# Mutating a minibinder against a death-on-curing family toxin

The target was a type II toxin-antitoxin system death-on-curing family toxin from Methanosarcinaceae.

Target sequence: MDQKPIIHLSIEKVIEIHDLIIELDKISNPDDYLPGIHEMGTLQTLFEWRIQPENDVFQNASVALDSITCRHAFRNGNKRTGFAVAYILLEAEGYIINATEEERLEFLLQIARYEVDVEYIETWLRENTYKRGKFKFLLNWMIKRTKLGAVYLFIGLLMKCLPKKNNSDAEEKEEEITF

Starting binder sequence: GKTEEEKAYDKIYDYLIEVLEKATKKIRKEILKKLEEAIKEGDPESFEIIDFLLDLLEIIRFFLKILKKEKEERQ

Predicted starting complex, target first:
């Protein structure tokens, strides 16, 4: 049961990433703690219209970073969430962002200040990534899928041992009549 | 048998839910730890681990949703 939808990026996964980033603020930077979605329409538009299966991954990562960072999907944590989402999209296709901490910070600030457009963001992502070696990428991908598949199968098998709802015949009076 | 068997299955449902919820808590704590490392250090390998843990969390939550729905329907 290796379903691609479990691995795909979704609104729910983006919100989870954001919730975790904000939870980190609660622990590490409590003065900056501000949870919640600012504009759900931003996320809906991103996934319904801007991210497309036919786009290459850099086009999709750039619109995700633009939507989350510039269009304020969340009340706080937009830059960090946008970067994490863009990174995860690229990593899933074997691309690794290779920029210094200073270069990443300046890039994210330019985006948040509306100093750059989506075309610049895409270009920056293309110029500041490298592709993982094909063999190593395939090996890591297979190991990851094997581990996830094993967990899914194990839990699924455990649940097959459970009775389903509406064993009403077993629930009530059969034993009063039979042995 | 009949009522006792159903009580045993109810306990198994409750136990599985408890185990899976504890697993989600542990996975979330690990994600938080790696996220702090990724943000502070800029470590690209930390995001790869975070993505894996997020997928694992989704699988566990899928089963939790099913278990809770079946428990709710028994009540």

All structures and effects described here came from computational prediction, and no binding was measured.

1. L54I changed binder Leu54, in helix 2, which lay against target Lys13 and Ile17. In complex with the target, this was predicted to be an affinity-reducing change. Ile54 kept both partners and reached target Leu20, while binder Arg28 lost Leu20. Branching nearer the backbone may have disturbed the fit, and the starting sequence remained the working design.

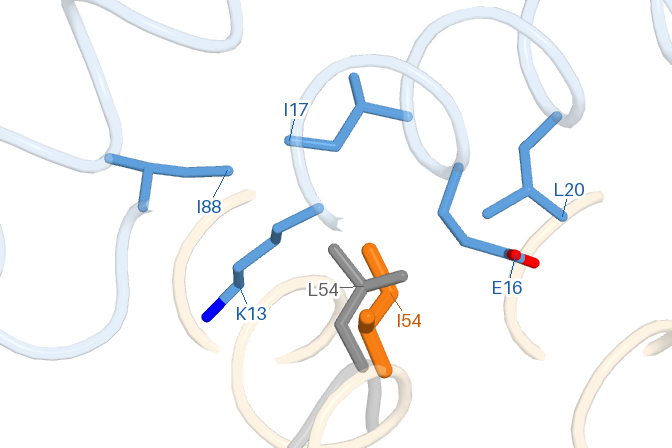
L54I near target Lys13, Glu16, Ile17, Leu20 and Ile88, with the old side chain gray, the new one orange and target residues blue. These views use one predicted model apiece and draw its polar contacts as dashes; the text follows the consensus of the predictions, so the two can differ.

2. K2N+Y9F+L54A altered binder Lys2, a loop residue with no lasting target contact, Tyr9, which touched target Pro163 from helix 1, and Leu54, beside target Lys13 and Ile17. The predicted effect was strongly unfavorable for binding. The mutant could not be placed reliably on the target. Alanine may have left a cavity at position 54, but that mutation was not tested alone.

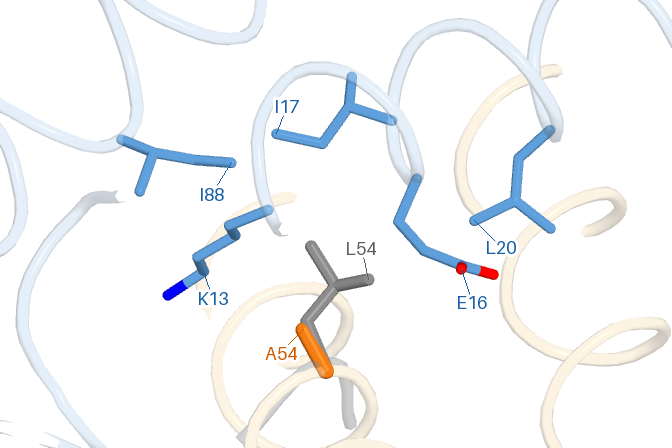
L54A, laid onto the working design's pose, near target Lys13, Glu16, Ile17, Leu20 and Ile88.

3. E70R reversed the charge of binder Glu70, a helix 2 residue that made no consistent target contact. Binding-wise, the mutant was predicted to be improved. Arg70 hydrogen-bonded to the backbone of target Met159 and lay against Lys164, despite their like charges. Binder Glu6 gained target Asn166, while binder Tyr13 and Leu16 lost packing with target Pro163 and Leu162, respectively. The long hydrogen-bond donor probably anchored this end of the helix, and E70R entered the working design.

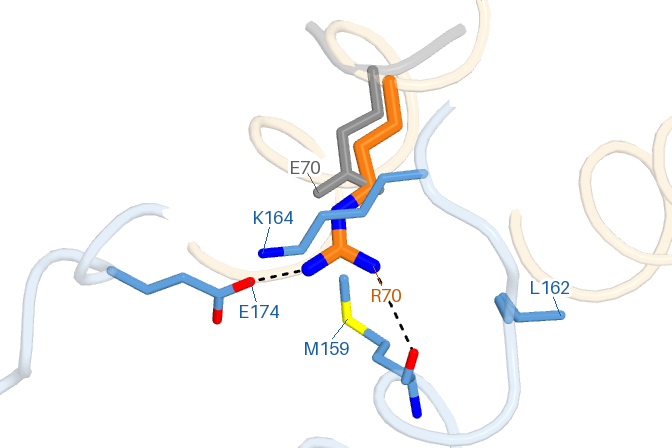
E70R near target Met159, Leu162, Lys164 and Glu174.

4. I59Y+R61K+F63L changed binder helix 2. Ile59 had touched target Leu148, Tyr152, Ile177 and Phe179, Arg61 had formed a salt bridge with target Glu16, and Phe63 had covered target Tyr152, Ile155, Gly156 and Met159. The combination was predicted to reduce affinity sharply. No dependable complex emerged. Crowding by tyrosine, lysine's shorter reach or loss of the phenyl ring could each have contributed.

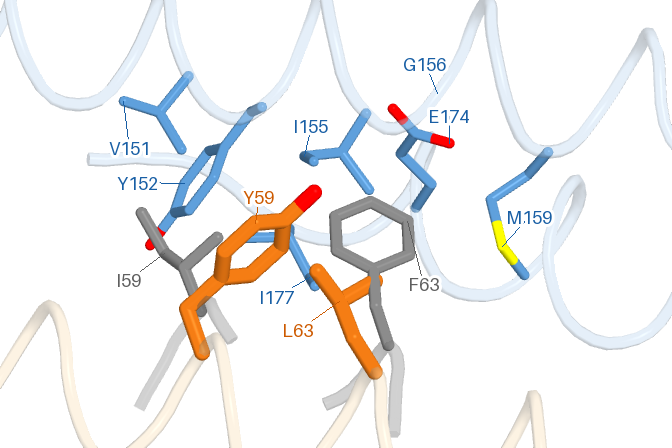
I59Y and F63L near target Val151, Tyr152, Ile155, Gly156, Met159, Glu174 and Ile177.

5. F47E replaced binder Phe47, which rested on target Ala84 and Tyr87 from early in helix 2. The computed effect on binding was highly unfavorable. The prediction no longer settled on a binding mode. Glutamate probably suited this nonpolar patch poorly, because it removed an aromatic surface and brought a charge that is costly to bury.

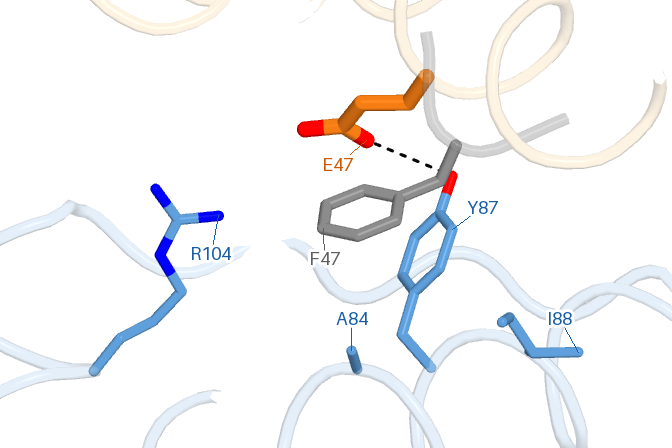
F47E near target Ala84, Tyr87, Ile88 and Arg104.

6. L32W enlarged binder Leu32, in helix 1, which contacted target Leu20, Glu23 and Leu24. Predicted binding was greatly impaired. Trp32 kept both leucines but exchanged Glu23 for target Ile27. Binder Arg28, Leu35 and Glu6 lost target Leu20, Leu24 and Asn166, respectively, suggesting that the bulky, rigid ring kept the helix from seating properly.

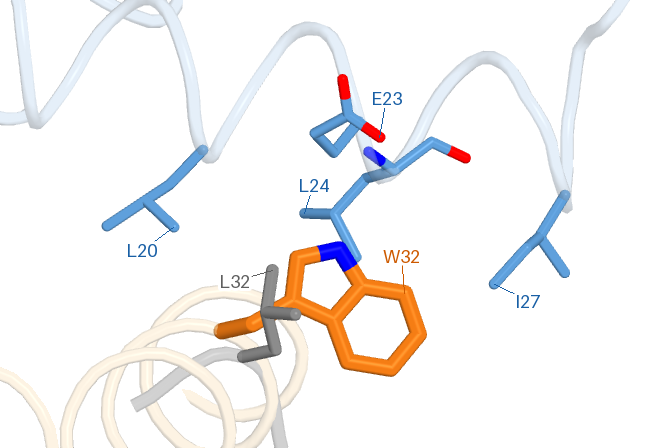
L32W near target Leu20, Glu23, Leu24 and Ile27.

7. P44M+F62R+I66W spanned binder helix 2, where Pro44 touched target Tyr87 and Ile96, Phe62 touched Tyr152, Glu175 and Ile177, and Ile66 touched Met159. In the modelled complex, this was a strongly affinity-reducing change. Met44 hydrogen-bonded to target Tyr87 through its backbone but lost Ile96. Arg62 traded its predecessor's partners for target Phe179 and a hydrogen bond to the Thr178 backbone, while Trp66 added target Leu162 and Glu175. Neighboring contacts also shifted. The new interactions apparently did not repay the lost packing, though no single mutation could be blamed.

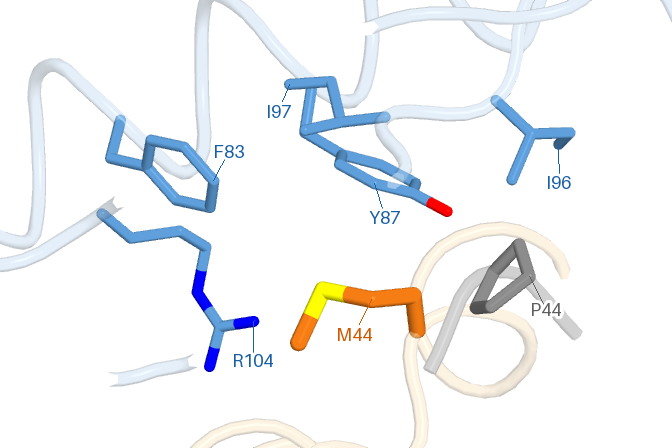
P44M near target Phe83, Tyr87, Ile96, Ile97 and Arg104.

8. Y9S removed the ring of binder Tyr9, which lay against target Pro163. The predicted effect was roughly neutral for binding. Ser9 still touched Pro163, although binder Ile12 and Arg70 lost packing with target Leu162 and Lys164, respectively. The ring therefore seemed dispensable, but the working design kept Tyr9.

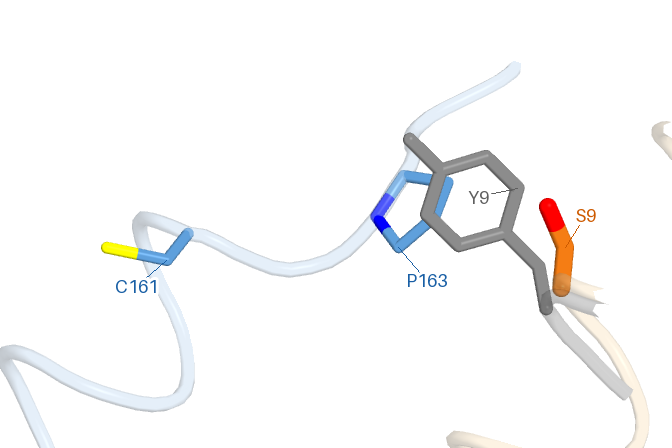
Y9S near target Cys161 and Pro163.

9. I12V+E36L+I59M altered binder Ile12 and Glu36, which met target Leu162 and Leu24 from helix 1, and Ile59, among target Leu148, Tyr152, Ile177 and Phe179. Binding was predicted to be severely impaired. Val12 retained Leu162, but Leu36 only grazed Leu24, and Met59 gained target Val151 while losing Ile177 and Phe179. Binder Leu35 and Phe62 lost target Leu24 and Tyr152, respectively, although binder Asp51 gained a hydrogen bond to target His8. Looser nonpolar packing in both helices was a plausible cause, with each mutation's share unresolved.

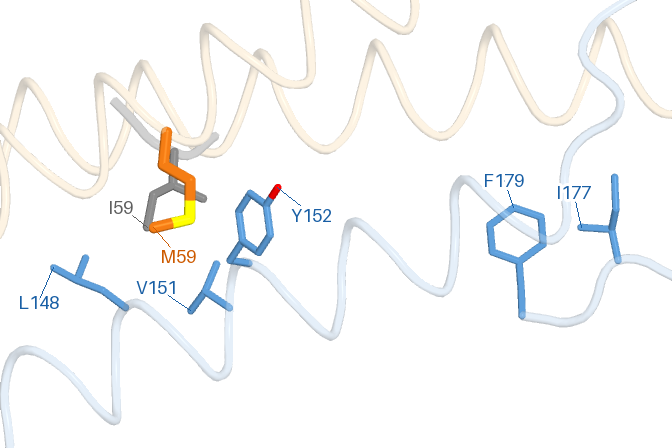
I59M near target Leu148, Val151, Tyr152, Ile177 and Phe179.

10. L56F changed binder Leu56, which sat against target Leu148 and Val151 in the middle of helix 2. The mutation was computed to lower affinity. Phe56 kept only Val151. Although both side chains are hydrophobic, the flat ring probably fitted this aliphatic surface less well than leucine did.

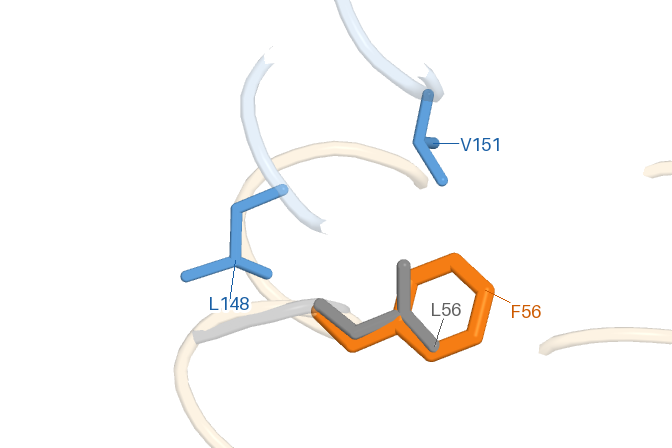
L56F near target Leu148 and Val151.

11. I31K+F62Y+E73W replaced binder Ile31, against target Leu20, Phe62, against target Tyr152, Glu175 and Ile177, and Glu73, against target Lys165. The expected effect was very unfavorable for binding. The mutant's position on the target was uncertain. A charge beside Leu20 or a hydroxyl in the Phe62 site might have been costly, but neither could be separated from the tryptophan's effect.

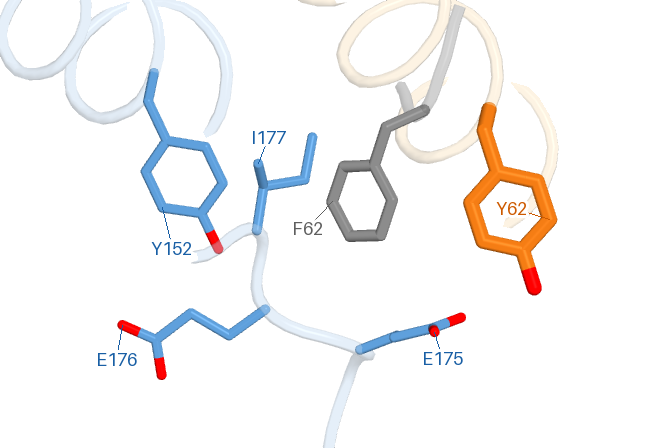
F62Y, laid onto the working design's pose, near target Tyr152, Glu175, Glu176 and Ile177.

12. E41Q removed the charge from binder Glu41, at the end of helix 1, which only brushed target Arg104. Binding-wise, the mutant was essentially unchanged in the prediction. Gln41 was just as marginal a contact, so the charge probably contributed little. The mutation was not retained.

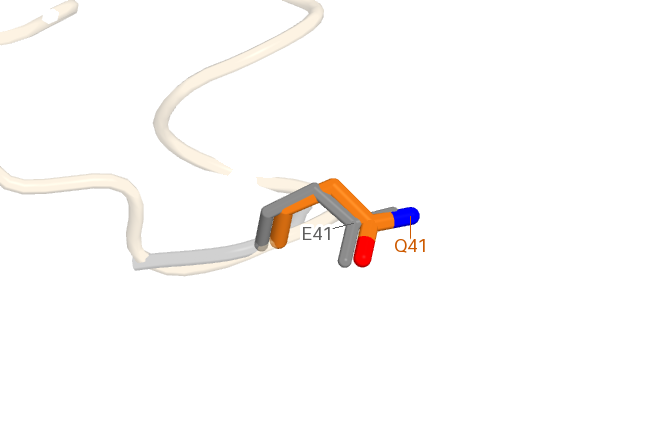
E41Q, with no target residue near enough to be drawn.

13. R70L replaced binder Arg70, which hydrogen-bonded to the target Met159 backbone and lay along Lys164. For the complex, this was predicted to be an affinity-reducing change. Leu70 scarcely reached Met159. Binder Glu6 lost target Asn166, and binder Leu16 replaced Ile12 against target Leu162. Like the original glutamate, leucine has no side-chain donor, which supported the idea that arginine's hydrogen bond mattered.

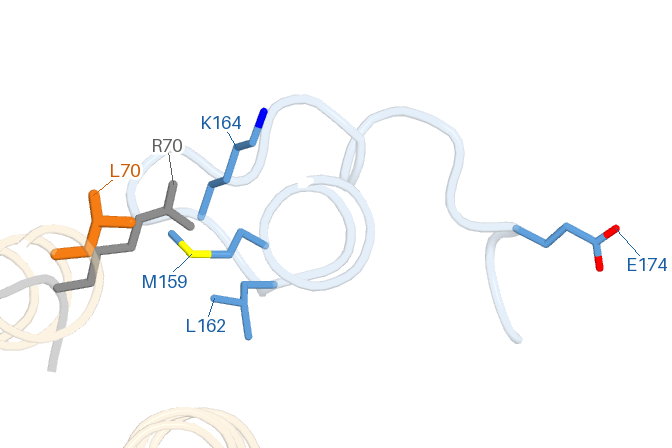
R70L near target Met159, Leu162, Lys164 and Glu174.

14. F52M altered binder Phe52, whose ring lay across target Lys144, Lys147 and Leu148. The modelled effect was unfavorable for binding. Met52 touched only Lys144. The carbon stems of lysines offer a nonpolar surface, and a broad ring probably covered them better than a slender, flexible chain could.

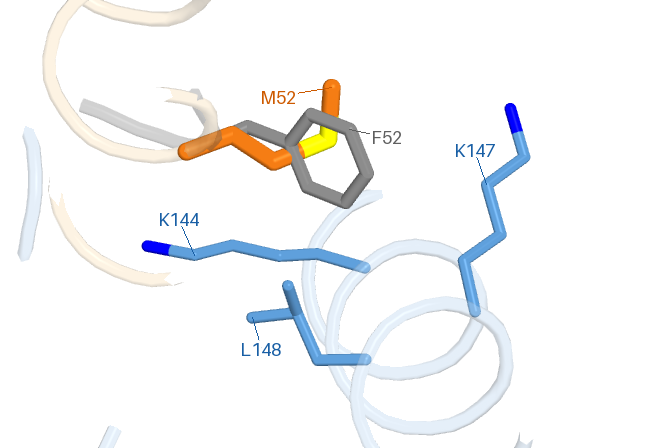
F52M near target Lys144, Lys147 and Leu148.

15. L57F enlarged binder Leu57, a helix 2 neighbor of target Glu16. Predicted binding was impaired. Phe57 still touched Glu16, but binder Leu54 no longer did, and binder Arg74 gained target Asn166. The ring may have displaced Leu54, although these small shifts did not clearly explain the result.

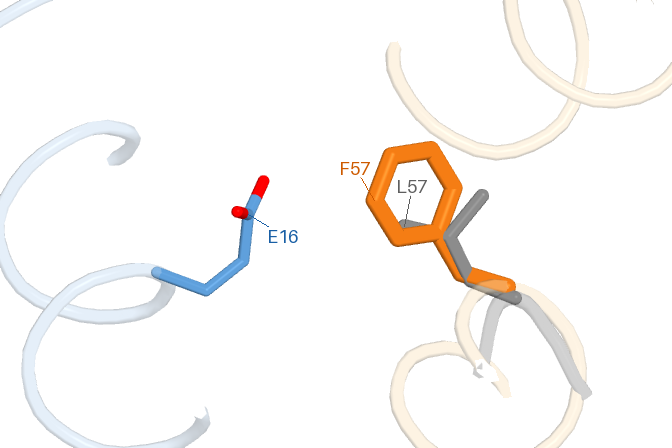
L57F near target Glu16.

16. E48T shortened binder Glu48, which lay against target Glu91 and formed a salt bridge with target Arg132. The change was predicted to weaken affinity. Thr48 hydrogen-bonded to Glu91 but lost Arg132. The salt bridge was apparently worth more than the new bond, and threonine's lower helix propensity may have added to the cost.

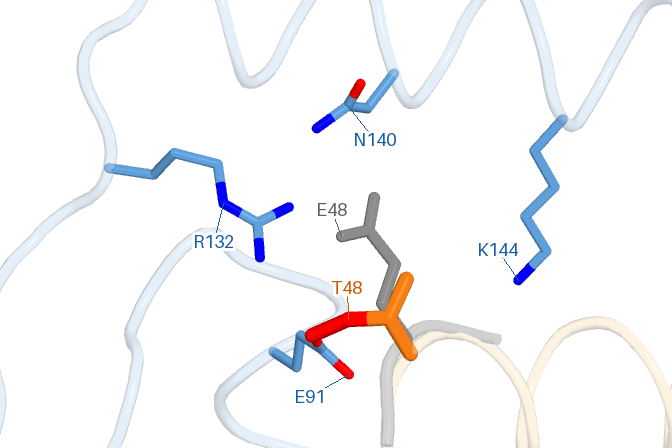
E48T near target Glu91, Arg132, Asn140 and Lys144.

17. R61A truncated binder Arg61, the helix 2 salt-bridge partner of target Glu16. The computed effect was unfavorable for binding. Ala61 made no lasting target contact, and the other contacts were unchanged, so the missing ion pair was the likely cause.

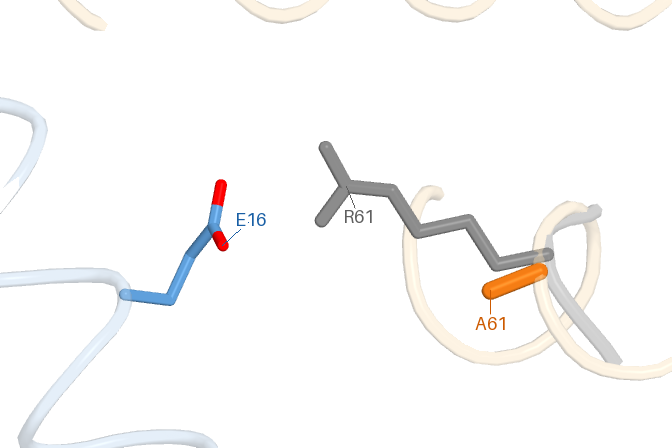
R61A near target Glu16.

18. L32K+I39L+I66K changed binder Leu32, against target Leu20, Glu23 and Leu24, Ile39, against target Ile21, and Ile66, against target Met159. Binding-wise, the mutant was predicted to be improved. Lys32 gave up Leu20, kept Leu24 and formed a salt bridge with Glu23. Leu39 added target Arg80, and Lys66 kept Met159 while pairing with target Glu172. Elsewhere, binder Glu58 formed a salt bridge with target Lys13 as binder Asp51 and Leu54 left it, Arg70 settled against Met159, and Leu35 lost Leu24. The lysines probably combined nonpolar contact along their stems with ion pairing at their tips, though no mutation was isolated. All three entered the working design.

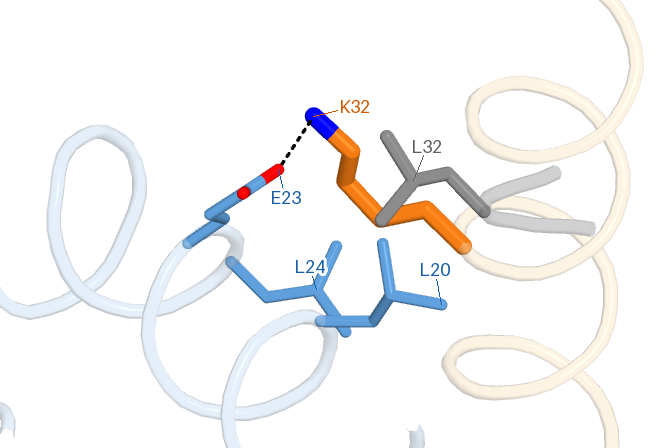
L32K near target Leu20, Glu23 and Leu24.

The best design overall carried L32K+I39L+I66K+E70R. It was predicted to bind far better than the starting design, and its interface was modelled with confidence.

Final binder sequence: GKTEEEKAYDKIYDYLIEVLEKATKKIRKEIKKKLEEALKEGDPESFEIIDFLLDLLEIIRFFLKKLKKRKEERQ

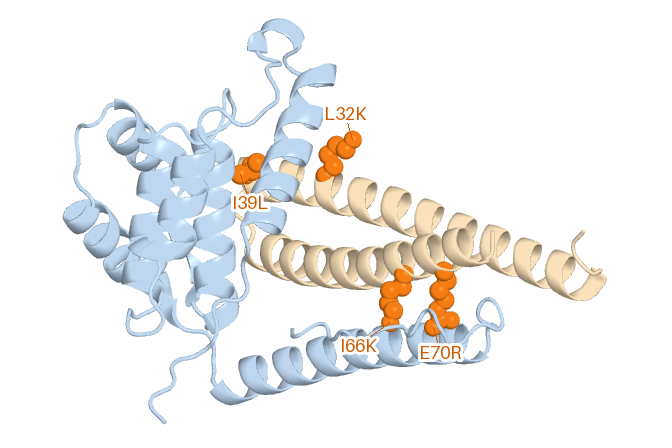
The whole final complex, with the target pale blue, the binder pale orange and side chains that differ from the start shown as orange spheres.

The predictions favored a closely fitted nonpolar face on binder helix 2. It needed aromatic rings at Phe47, against target Ala84 and Tyr87, and Phe52, across target Lys144, Lys147 and Leu148. Leucine was preferred at 54, 56 and 57, near target Ile17, Leu148 and Glu16, respectively. Binder Pro44, Ile59, Phe62 and Phe63 extended this face, and Ile31 and Leu35 in helix 1 covered target Leu20. Evidence for these was weaker, since they were changed only in combinations or, for Leu35, not at all.

Around that face, the predictions favored long polar side chains that reached a partner: binder Glu48 with target Arg132, Arg61 with target Glu16, and Arg70 with the target Met159 backbone. Binder Lys32 and Lys66, paired with target Glu23 and Glu172, were favored as a set with Leu39. Binder positions 9 and 41 tolerated the replacements tried.

The changes to avoid, according to the predictions, were a negative charge at binder position 47, larger rings at 32, 56 or 57, isoleucine at 54, methionine at 52, and shorter side chains that broke the polar links at 48, 61 or 70.